The surface this binder covers, on an NAD(P)-binding domain-containing protein, has two parts: a largely hydrophobic patch of strands and loops with charged residues at its edges, and a more polar region around a glycine-rich loop.

Target sequence: MKIAVAGGTGTVGTHVVDVARERGHEVVVLSRSAGVDLVDGAGLSDALAGVDAVVDVASTQTVSAKESTAFFSAVTRNLLAAEIEAGVAHHVALSIVGIDKAPHSYYAGKVEQENMIRSGSVPWTILRATQFHEFAAQIRARASFGPVSIVPKMVSQPIAAREVAERLIDLAERSPAGRVADLGGPREERMAEMVRRYARAIGARGLVLEVPIPGAYGRAMRDGTLVTTTGSDHGFQTFDQWSATQAR

Starting binder sequence: GLKFDFDEDIESLVDKMEEFIREKKAKGEISPSFKMSRKEIRDILQEAREQIKDNDEDVDADDDDIALALFYAAELMNNGNAFFFDFDDDDDN

The predicted pose of the binder on its target:
């Protein structure tokens, strides 16, 4: 197949590109360095010529509901419009477990993205996944203050980005399926313990303290909203296995 | 330093954190609208004290380091939930 990847230079996107190429697909990466701007739509018509399916893993770094909604609205509108023009038969999007129960901050944009895909005319599949193993490392990097790391009180279910990428390509190879079963990591983990184990794996020292995040999203972090339920699919790589690959 | 001691009376710790916040506002180092109620400060300091007591890691963090970290984390939460977004660092979008 010819598969275009939005967000193909990011953490999961590089795995999506790798998996697609390994399986013999022709890949088009939709990036600014390749002459494509997802936010303003420049270059999309040319990039999508002859494309069979689009895998959408585009993301942005913001906690603002306004900025998130603006980004996902613009990107999704431009992608779907160009896909209609090009005759793309399948739009496969990565979303996030629990966003409809905690549709705030960043997740407001993801809810808008899902709504636009579902109401559009391009046949679609939406996969909601739990957070990647890398999330614990990112939290530690952002909230370490001298010898102390402050992390959210959170139950996560971390998953390998490559396993999510494999599932996205599996879905792209098949007929549009609508919203499919959620995909989560093999174990529910407390974020504080994830960060402690990650720090030990990379030889870092420091005190890890957890704090409850206020508001509806903070409650979702603690009450199981962001982990999978019965009937979901699960990956295989544990957080400890991933952390061991980060040792240097 | 900040002269925090997590073994001292909890109300004394709260007083010190309140003074620290006032000093940061006076120097323009945080938003004048940043607020933590006395109850919120107490709860965070008490929860940290319990975690320090239970933590068996061999780390080189003193009580001032801990108090400062708690303050900066509260500031991050006040500026939006830096811990919330699924991070996929794709700056080519």
């Amino acid at each position: 197949m010819k598969i275009a990847v939005a967000g193909g230079t990011g953490t999961v996107g590089t795995h999506v590109v790798d998996v697609a190429r390994e399986r013999g697909h022709e890949v088009v990466v939709l990036s600014r360095s390749a002459g494509v701007d997802l936010v303003d739509g420049a270059g999309l018509s040319d990039a999508l010529a002859g494309v069979d399916a689009v895998v959408d893993v585009a993301s942005t770094q913001t906690v603002s509901a306004k900025e998130s909604t603006a980004f996902f609205s613009a990107v999704t509108r431009n992608l779907l419009a160009a896909e209609i023009e090009a005759g793309v038969a399948h739009h496969v999007a990565l979303s996030i477990v629990g966003i409809d129960k905690a549709p705030h901050s960043y997740y407001a944009g993801k809810v808008e993205q899902e709504n636009m895909i579902r109401s559009g005319s391009v046949p679609w599949t939406i996969l909601r996944a739990t957070q990647f193993h890398e999330f614990a490392a990112q939290i530690r990097a952002r909230a370490s203050f001298g010898p102390v790391s402050i992390v959210p009180k959170m139950v996560s279910q971390p998953i390998a980005a490559r396993e999510v990428a494999e599932r996205l390509i599996d879905l792209a190879e098949r007929s549009p399926a609508g919203r499919v079963a959620d995909l989560g990591g093999p174990r529910e983990e407390r974020m504080a313990e994830m960060v402690r184990r990650y720090a030990r794996a990379i030889g870092a020292r420091g005190l890890v303290l957890e704090v409850p995040i206020p508001g509806a999203y903070g409650r979702a972090m603690r009450d199981g909203t962001l982990v999978t339920t019965t009937g979901s699919d699960h990956g295989f790589q544990t957080f400890d296995q991933w952390s061991a690959t980060q040792a240097r | 330093g900040l002269k925090f001691d997590f073994d001292e009376d909890i109300e004394s710790l709260v007083d010190k954190m309140e003074e620290f916040i006032r000093e940061k506002k006076a120097k323009g180092e945080i938003s004048p609208s940043f607020k933590m109620s006395r109850k919120e400060i107490r709860d965070i300091l008490q929860e940290a004290r319990e975690q320090i007591k239970d933590n068996d890691e061999d780390v080189d963090a003193d009580d001032d380091d801990i108090a400062l970290a708690l303050f900066y984390a509260a500031e991050l939460m006040n500026n939006g939930n830096a811990f919330f977004f699924d991070f996929d660092d794709d700056d080519d979008n």

The binder's second and third helices lie against the hydrophobic patch, around the target's Phe145, Ile150, Leu207 and Leu209. A long tail, first aromatic and then acidic, continues toward the target's Thr9, Gly10 and Thr11. All structures and binding effects here are computational predictions, not laboratory measurements.

In the first trial, lysine in place of Asp92 is likely to be detrimental to binding, relative to the starting design. Near the tail's end, the aspartate hydrogen-bonds to the target's Arg32 and Ser33, whereas lysine only grazes the target's Gln61. A long, positive side chain presumably fits poorly beside that arginine.

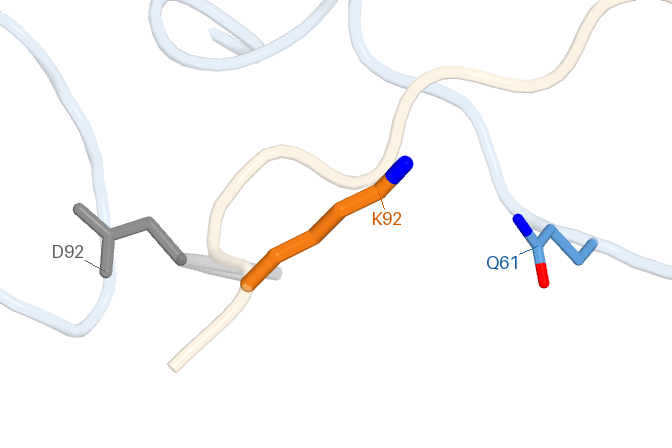
Lysine in place of Asp92 near the target's Gln61, with the old binder overlaid on the new pose (old side chain gray, new orange, target residues blue). Only one of the repeated predictions is pictured each time, with dashes for its possible hydrogen bonds; the text counts only contacts that most of the models share.

Predicted affinity for the variant with phenylalanine in place of Ala69 goes down sharply. This alanine, in the third helix, nestles against the target's Phe145, Val148 and Ile150. The variant has no reliable docked structure, suggesting there is no room for a ring.

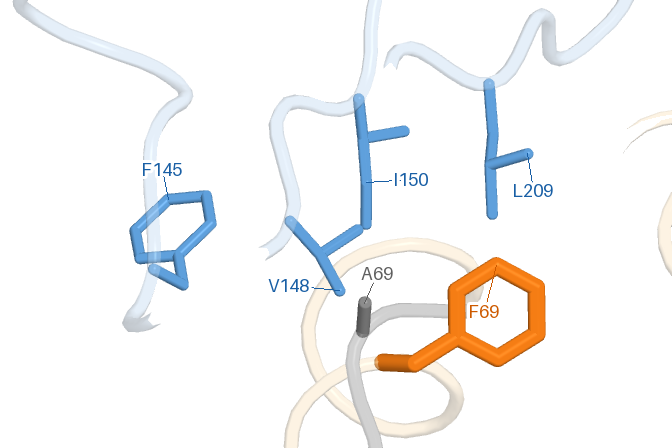
Phenylalanine in place of Ala69, with the target's Phe145, Val148, Ile150 and Leu209.

With glutamate in place of Asp88, the binder is predicted to grip the target about the same. This tail position gives up its contacts with the target's Gly10 and Thr11 but keeps its backbone hydrogen bond to the target's Ser59. Those particular side-chain contacts seem dispensable when the charge is kept, and the starting design remains the running best.

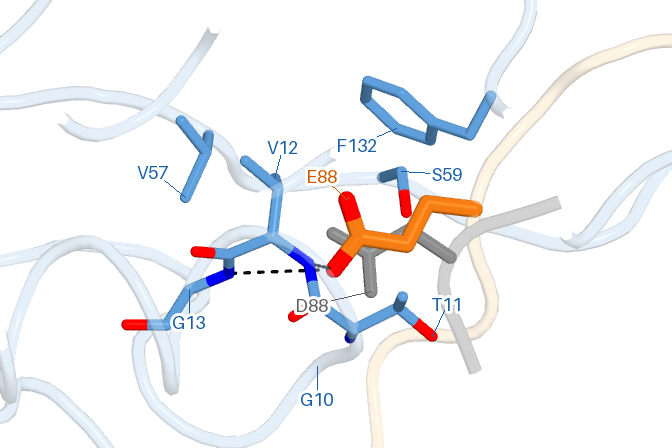
Glutamate in place of Asp88, with the target's Gly10, Thr11, Val12 and Ser59.

In silico, isoleucine in place of Val59, alanine in place of Phe85 and tyrosine in place of Asn93 should together lower affinity greatly. In the loop before the third helix, isoleucine exchanges the target's Leu207 for Pro147. In the tail, alanine loses the target's Val63, and tyrosine gains packing on the target's Val39 but forfeits hydrogen bonds to its Arg32 and Ser59. Blame cannot be apportioned among them.

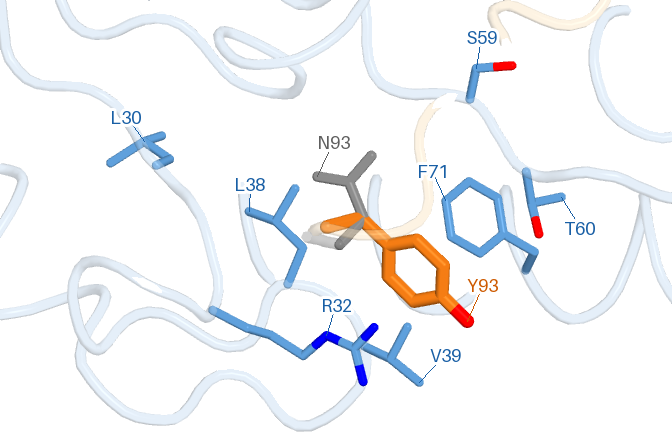
Tyrosine in place of Asn93, with the target's Arg32, Val39, Ser59 and Phe71.

Isoleucine in place of Leu70, glycine in place of Ala73 and phenylalanine in place of Asp88 may render the binder less potent than the running best, by prediction. Both helix positions lose their packing on the target's Ile150, and glycine generally destabilizes helices. The phenylalanine swaps hydrogen bonds for packing on the target's Thr60, Gln61, Thr62 and Tyr106. Any of these could contribute.

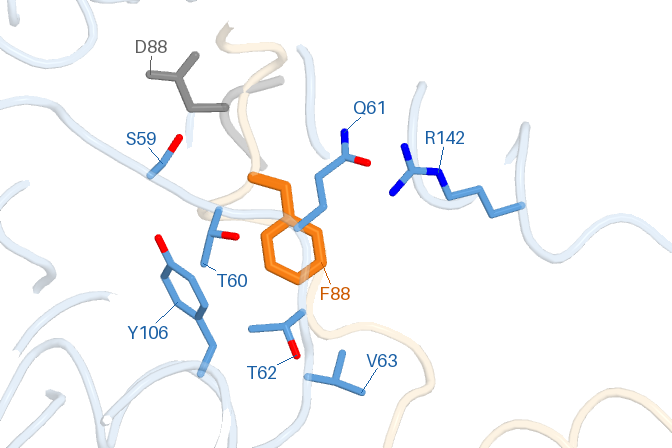
Phenylalanine in place of Asp88, with the target's Thr60, Gln61, Thr62 and Tyr106.

Threonine in place of Ala82 is likely to be neutral for predicted binding. This loop position trades a backbone hydrogen bond to the target's Arg142 for packing on its Val63, apparently an even exchange. The substitution is not kept.

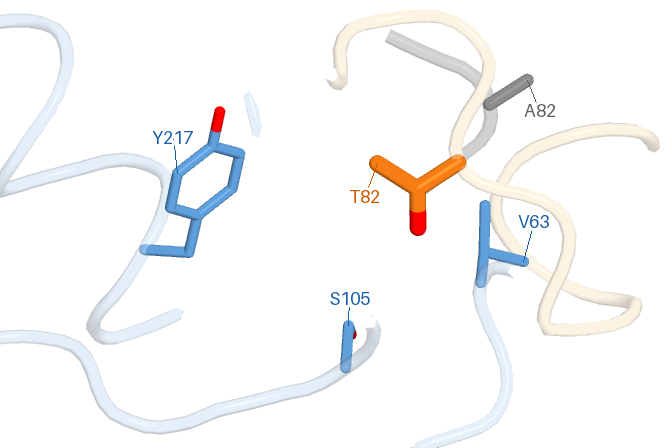
Threonine in place of Ala82, with the target's Val63, Ser105 and Tyr217.

Predicted affinity goes down with isoleucine in place of Leu70, asparagine in place of Asp88 and glutamine in place of Asp90. Asparagine preserves the hydrogen bonds to the target's Thr11 and Ser59. However, isoleucine scarcely reaches the target's Ile150, and glutamine loses the hydrogen bond to its Thr9. These losses are plausible causes, though neither is isolated.

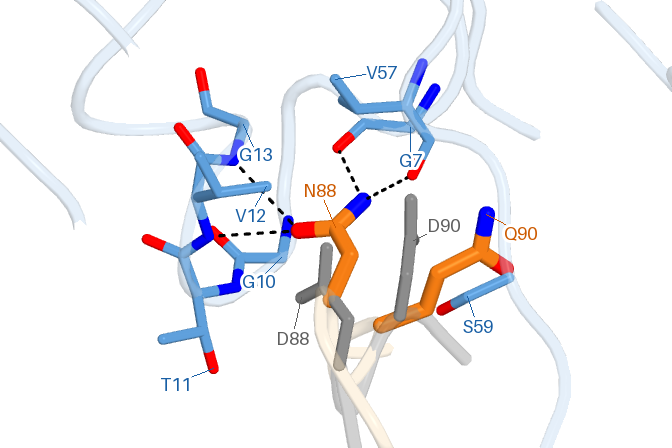
Asparagine in place of Asp88 and glutamine in place of Asp90, with the target's Gly10, Thr11, Val12 and Ser59.

With tryptophan in place of Phe83, the modelled binder grips the target better. In the aromatic part of the tail, phenylalanine packs only against the target's Ala143. Tryptophan also reaches the target's Arg142, Ile150, Val151, Pro152, Val211 and Ile213, and its backbone hydrogen-bonds to that arginine. The larger ring appears to fill a mostly hydrophobic pocket. This variant becomes the running best.

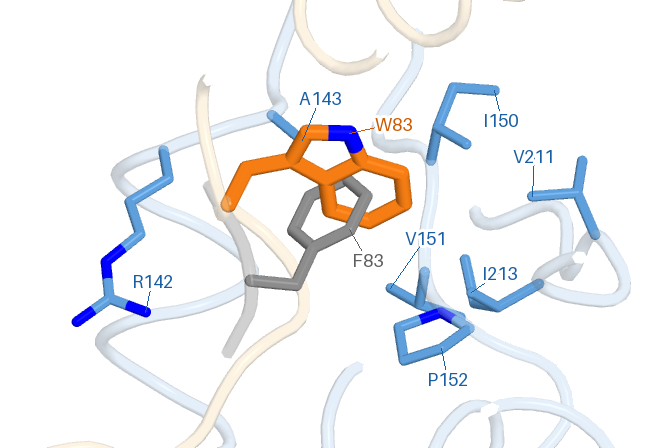
Tryptophan in place of Phe83, the old binder overlaid on the new pose, with the target's Arg142, Ala143, Ile150, Pro152 and Ile213.

In silico, alanine in place of Glu47 should lower affinity substantially. From the second helix, the glutamate forms a salt bridge with the target's Lys153 and rests against its Pro212. Alanine makes no lasting contact, so the charge pair probably helps anchor this helix.

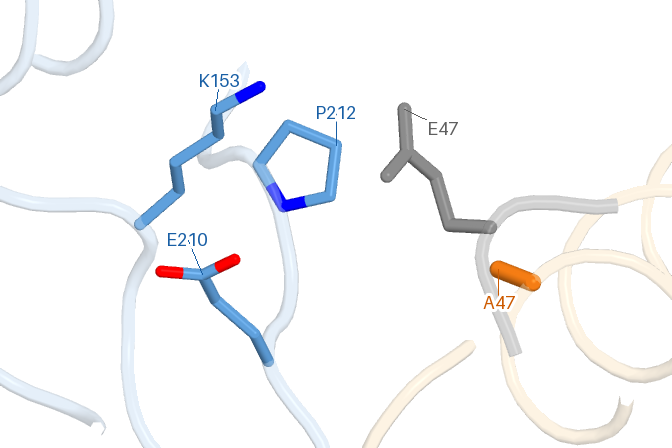
Alanine in place of Glu47, with the target's Lys153, Glu210 and Pro212.

Histidine in place of Tyr72, glycine in place of Asp88 and tyrosine in place of Asn93 may, by prediction, render the binder far less potent. Histidine keeps the third helix's contact with the target's Phe145, and the terminal tyrosine gains contacts with its Val39, Thr60 and Phe71. Glycine, however, loses the hydrogen bonds to the target's Thr11 and Ser59, and the third helix loses some packing. This trial alone cannot separate the effects.

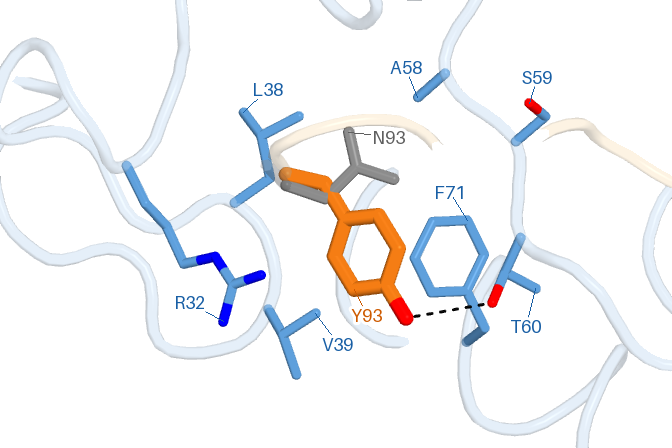
Tyrosine in place of Asn93, with the target's Leu38, Val39, Thr60 and Phe71.

Asparagine in place of Ile66 is likely to be highly detrimental to predicted binding. The isoleucine, in the third helix, lies against the target's Leu207 and Leu209, and the variant cannot be placed with confidence. A polar amide would find no hydrogen-bonding partner in those leucine side chains.

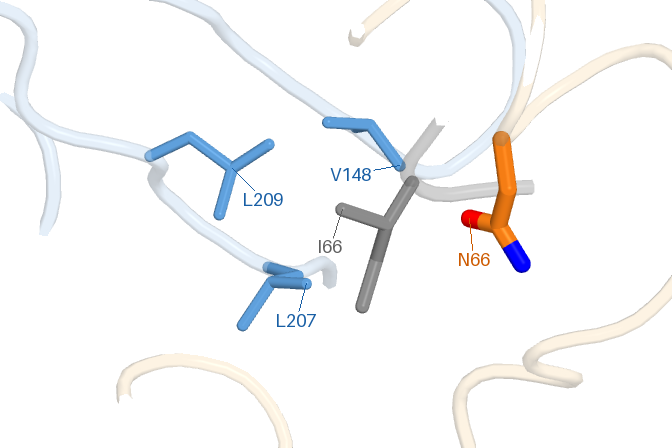
Asparagine in place of Ile66, with the target's Val148, Leu207 and Leu209.

Predicted affinity drops steeply with valine in place of Ile66, leucine in place of Tyr72 and glycine in place of Phe85. The original residues pack, respectively, on the target's two leucines, its Phe145, and its Val63, Tyr106, Tyr107 and Tyr217. All three side chains shrink, and no dependable pose emerges, so lost packing is only a tentative explanation.

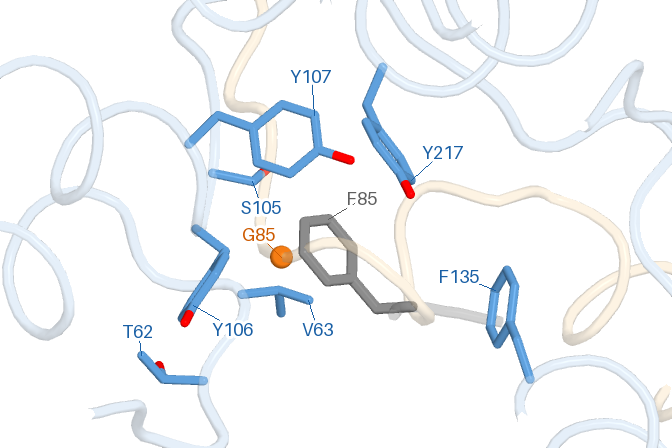
Glycine in place of Phe85, overlaid on the earlier design's pose, with the target's Val63, Tyr106, Tyr107 and Tyr217.

With glycine in place of Asp88 as the only substitution, the binder is expected to grip the target much worse. The hydrogen bonds to the target's Thr11 and Ser59 vanish, the pose shifts, and the binder's Ile66 leaves the target's Leu207. Glutamate was tolerated here, so the problem may be glycine's flexibility and lack of any side chain.

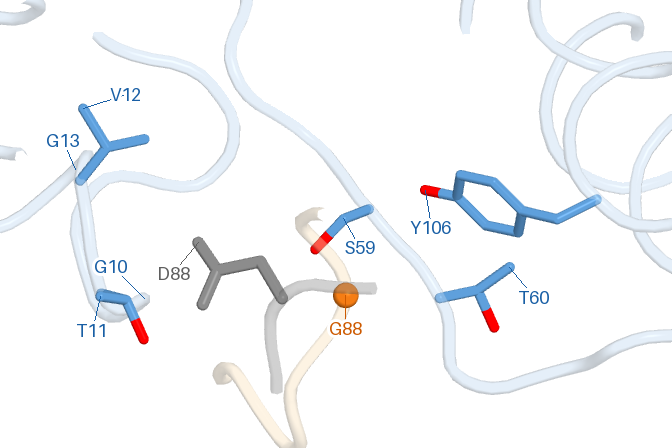
Glycine in place of Asp88, with the target's Gly10, Thr11, Ser59 and Thr60.

In silico, glutamine in place of Trp83 should lower affinity. Of the pocket that tryptophan fills, glutamine touches only the target's Arg142. The binder's Met77 and Phe84 pick up some contacts nearby, but these apparently cannot replace the large ring.

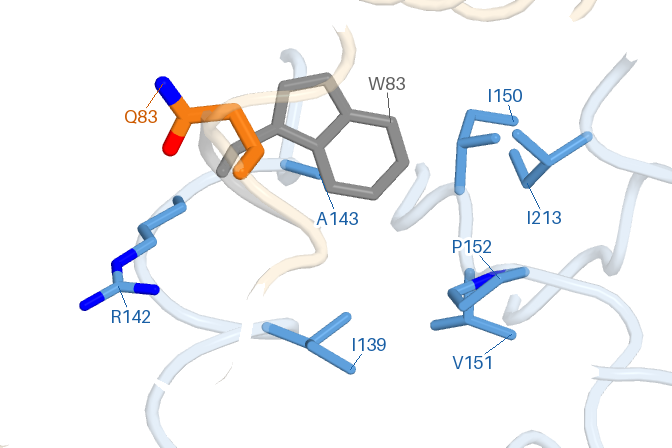
Glutamine in place of Trp83, with the target's Arg142, Ala143, Ile150, Pro152 and Ile213.

Isoleucine in place of Ala48, isoleucine in place of Asp65 and tyrosine in place of Gly80 may render the binder far less potent, with the modelled pose too uncertain to interpret. Originally, Ala48 in the second helix brushes the target's Leu209, Asp65 in the third rests on its Pro147, and the loop residue Gly80 skims its Val63. Added bulk may interfere, but the contacts do not establish a cause.

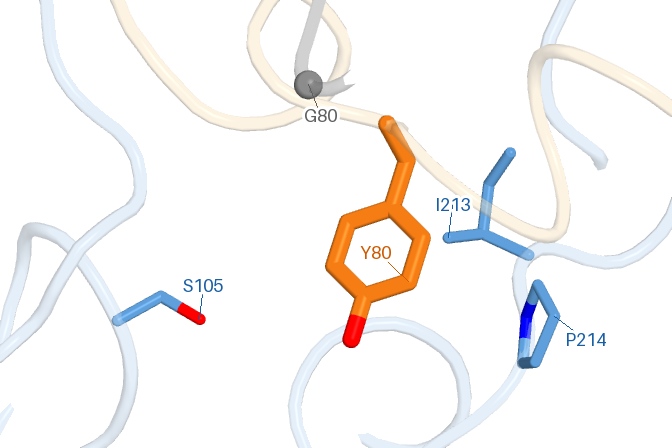
Tyrosine in place of Gly80, overlaid on the earlier design's pose, with the target's Ser105, Ile213 and Pro214.

Methionine in place of Asp90 is likely to be strongly detrimental to predicted binding. The aspartate sits against the target's Gly7 and hydrogen-bonds to its Thr9, while methionine packs on its Gln61 instead. The pose shifts, and the binder's Ile66 loses both target leucines. A polar anchor in the tail thus seems to help position distant parts of the binder.

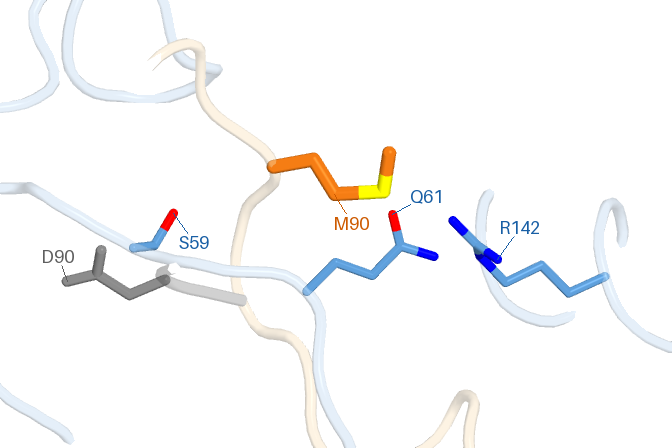
Methionine in place of Asp90, the old binder overlaid on the new pose, with the target's Ser59, Gln61 and Arg142.

Predicted affinity goes up with phenylalanine in place of Ala74, glutamine in place of Asp88 and asparagine in place of Asp92. Position 74, in the third helix, has no persistent target contact before or after. Glutamine reaches the target's Leu94, Ile96 and Phe132 and hydrogen-bonds to the backbone of its Ser95. Asparagine leaves the target's Arg32 and Ser33 to hydrogen-bond with the backbone of its Gly7, Val57 and Ser59. The binder's Asp89 now holds the target's Gly10 and Thr11. The tail appears to settle into a new arrangement, though no single substitution can be credited, and all three are kept.

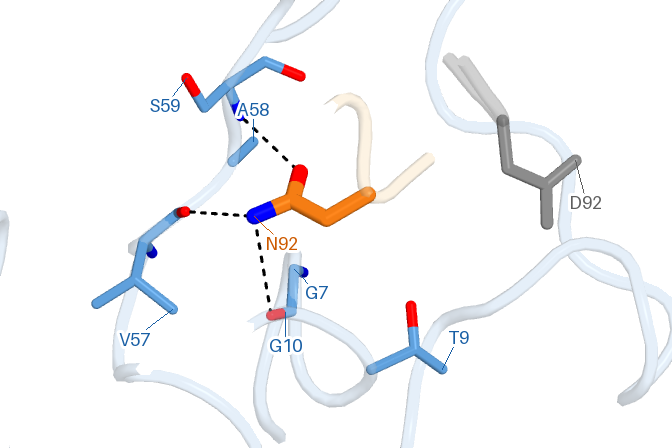
Asparagine in place of Asp92, the old binder overlaid on the new pose, with the target's Gly7, Val57, Ala58 and Ser59.

This variant is the best overall, carrying Phe74, Trp83, Gln88 and Asn92. It is predicted to bind better than the starting design, with a confidently modelled interface.

Final binder sequence: GLKFDFDEDIESLVDKMEEFIREKKAKGEISPSFKMSRKEIRDILQEAREQIKDNDEDVDADDDDIALALFYAFELMNNGNAWFFDFQDDDNN

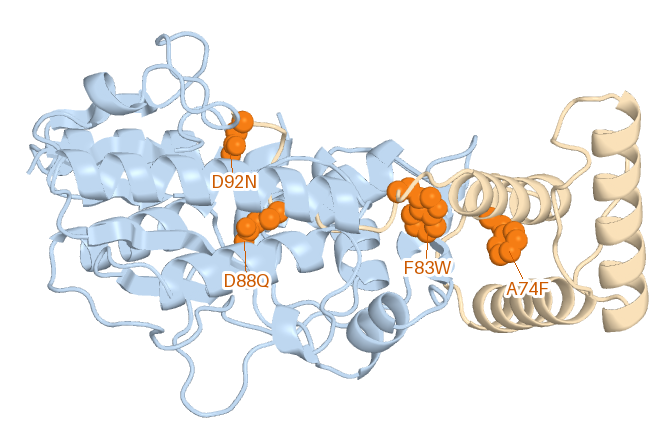
The final complex, target pale blue and binder pale orange, with side chains that differ from the start shown as orange spheres.

On the target's hydrophobic patch, the predictions favor a close fit from the binder: a small residue at 69, a hydrophobic one such as isoleucine at 66, and an acid at 47 to pair with the target's Lys153. At binder position 83 they favor tryptophan, filling the pocket around the target's Ile150, Pro152 and Ile213. Keeping Leu70, Ala73 and Phe85 is prudent, though these were changed only in combinations.

Around the glycine-rich loop, the predictions favor hydrogen-bonding side chains on the binder's tail: aspartate at 90, with glutamine at 88 and asparagine at 92 supported as a set alongside Phe74. They argue against bulk at 69, a polar residue at 66 or 83, removing the acid at 47, glycine at 88, methionine at 90 and lysine at 92.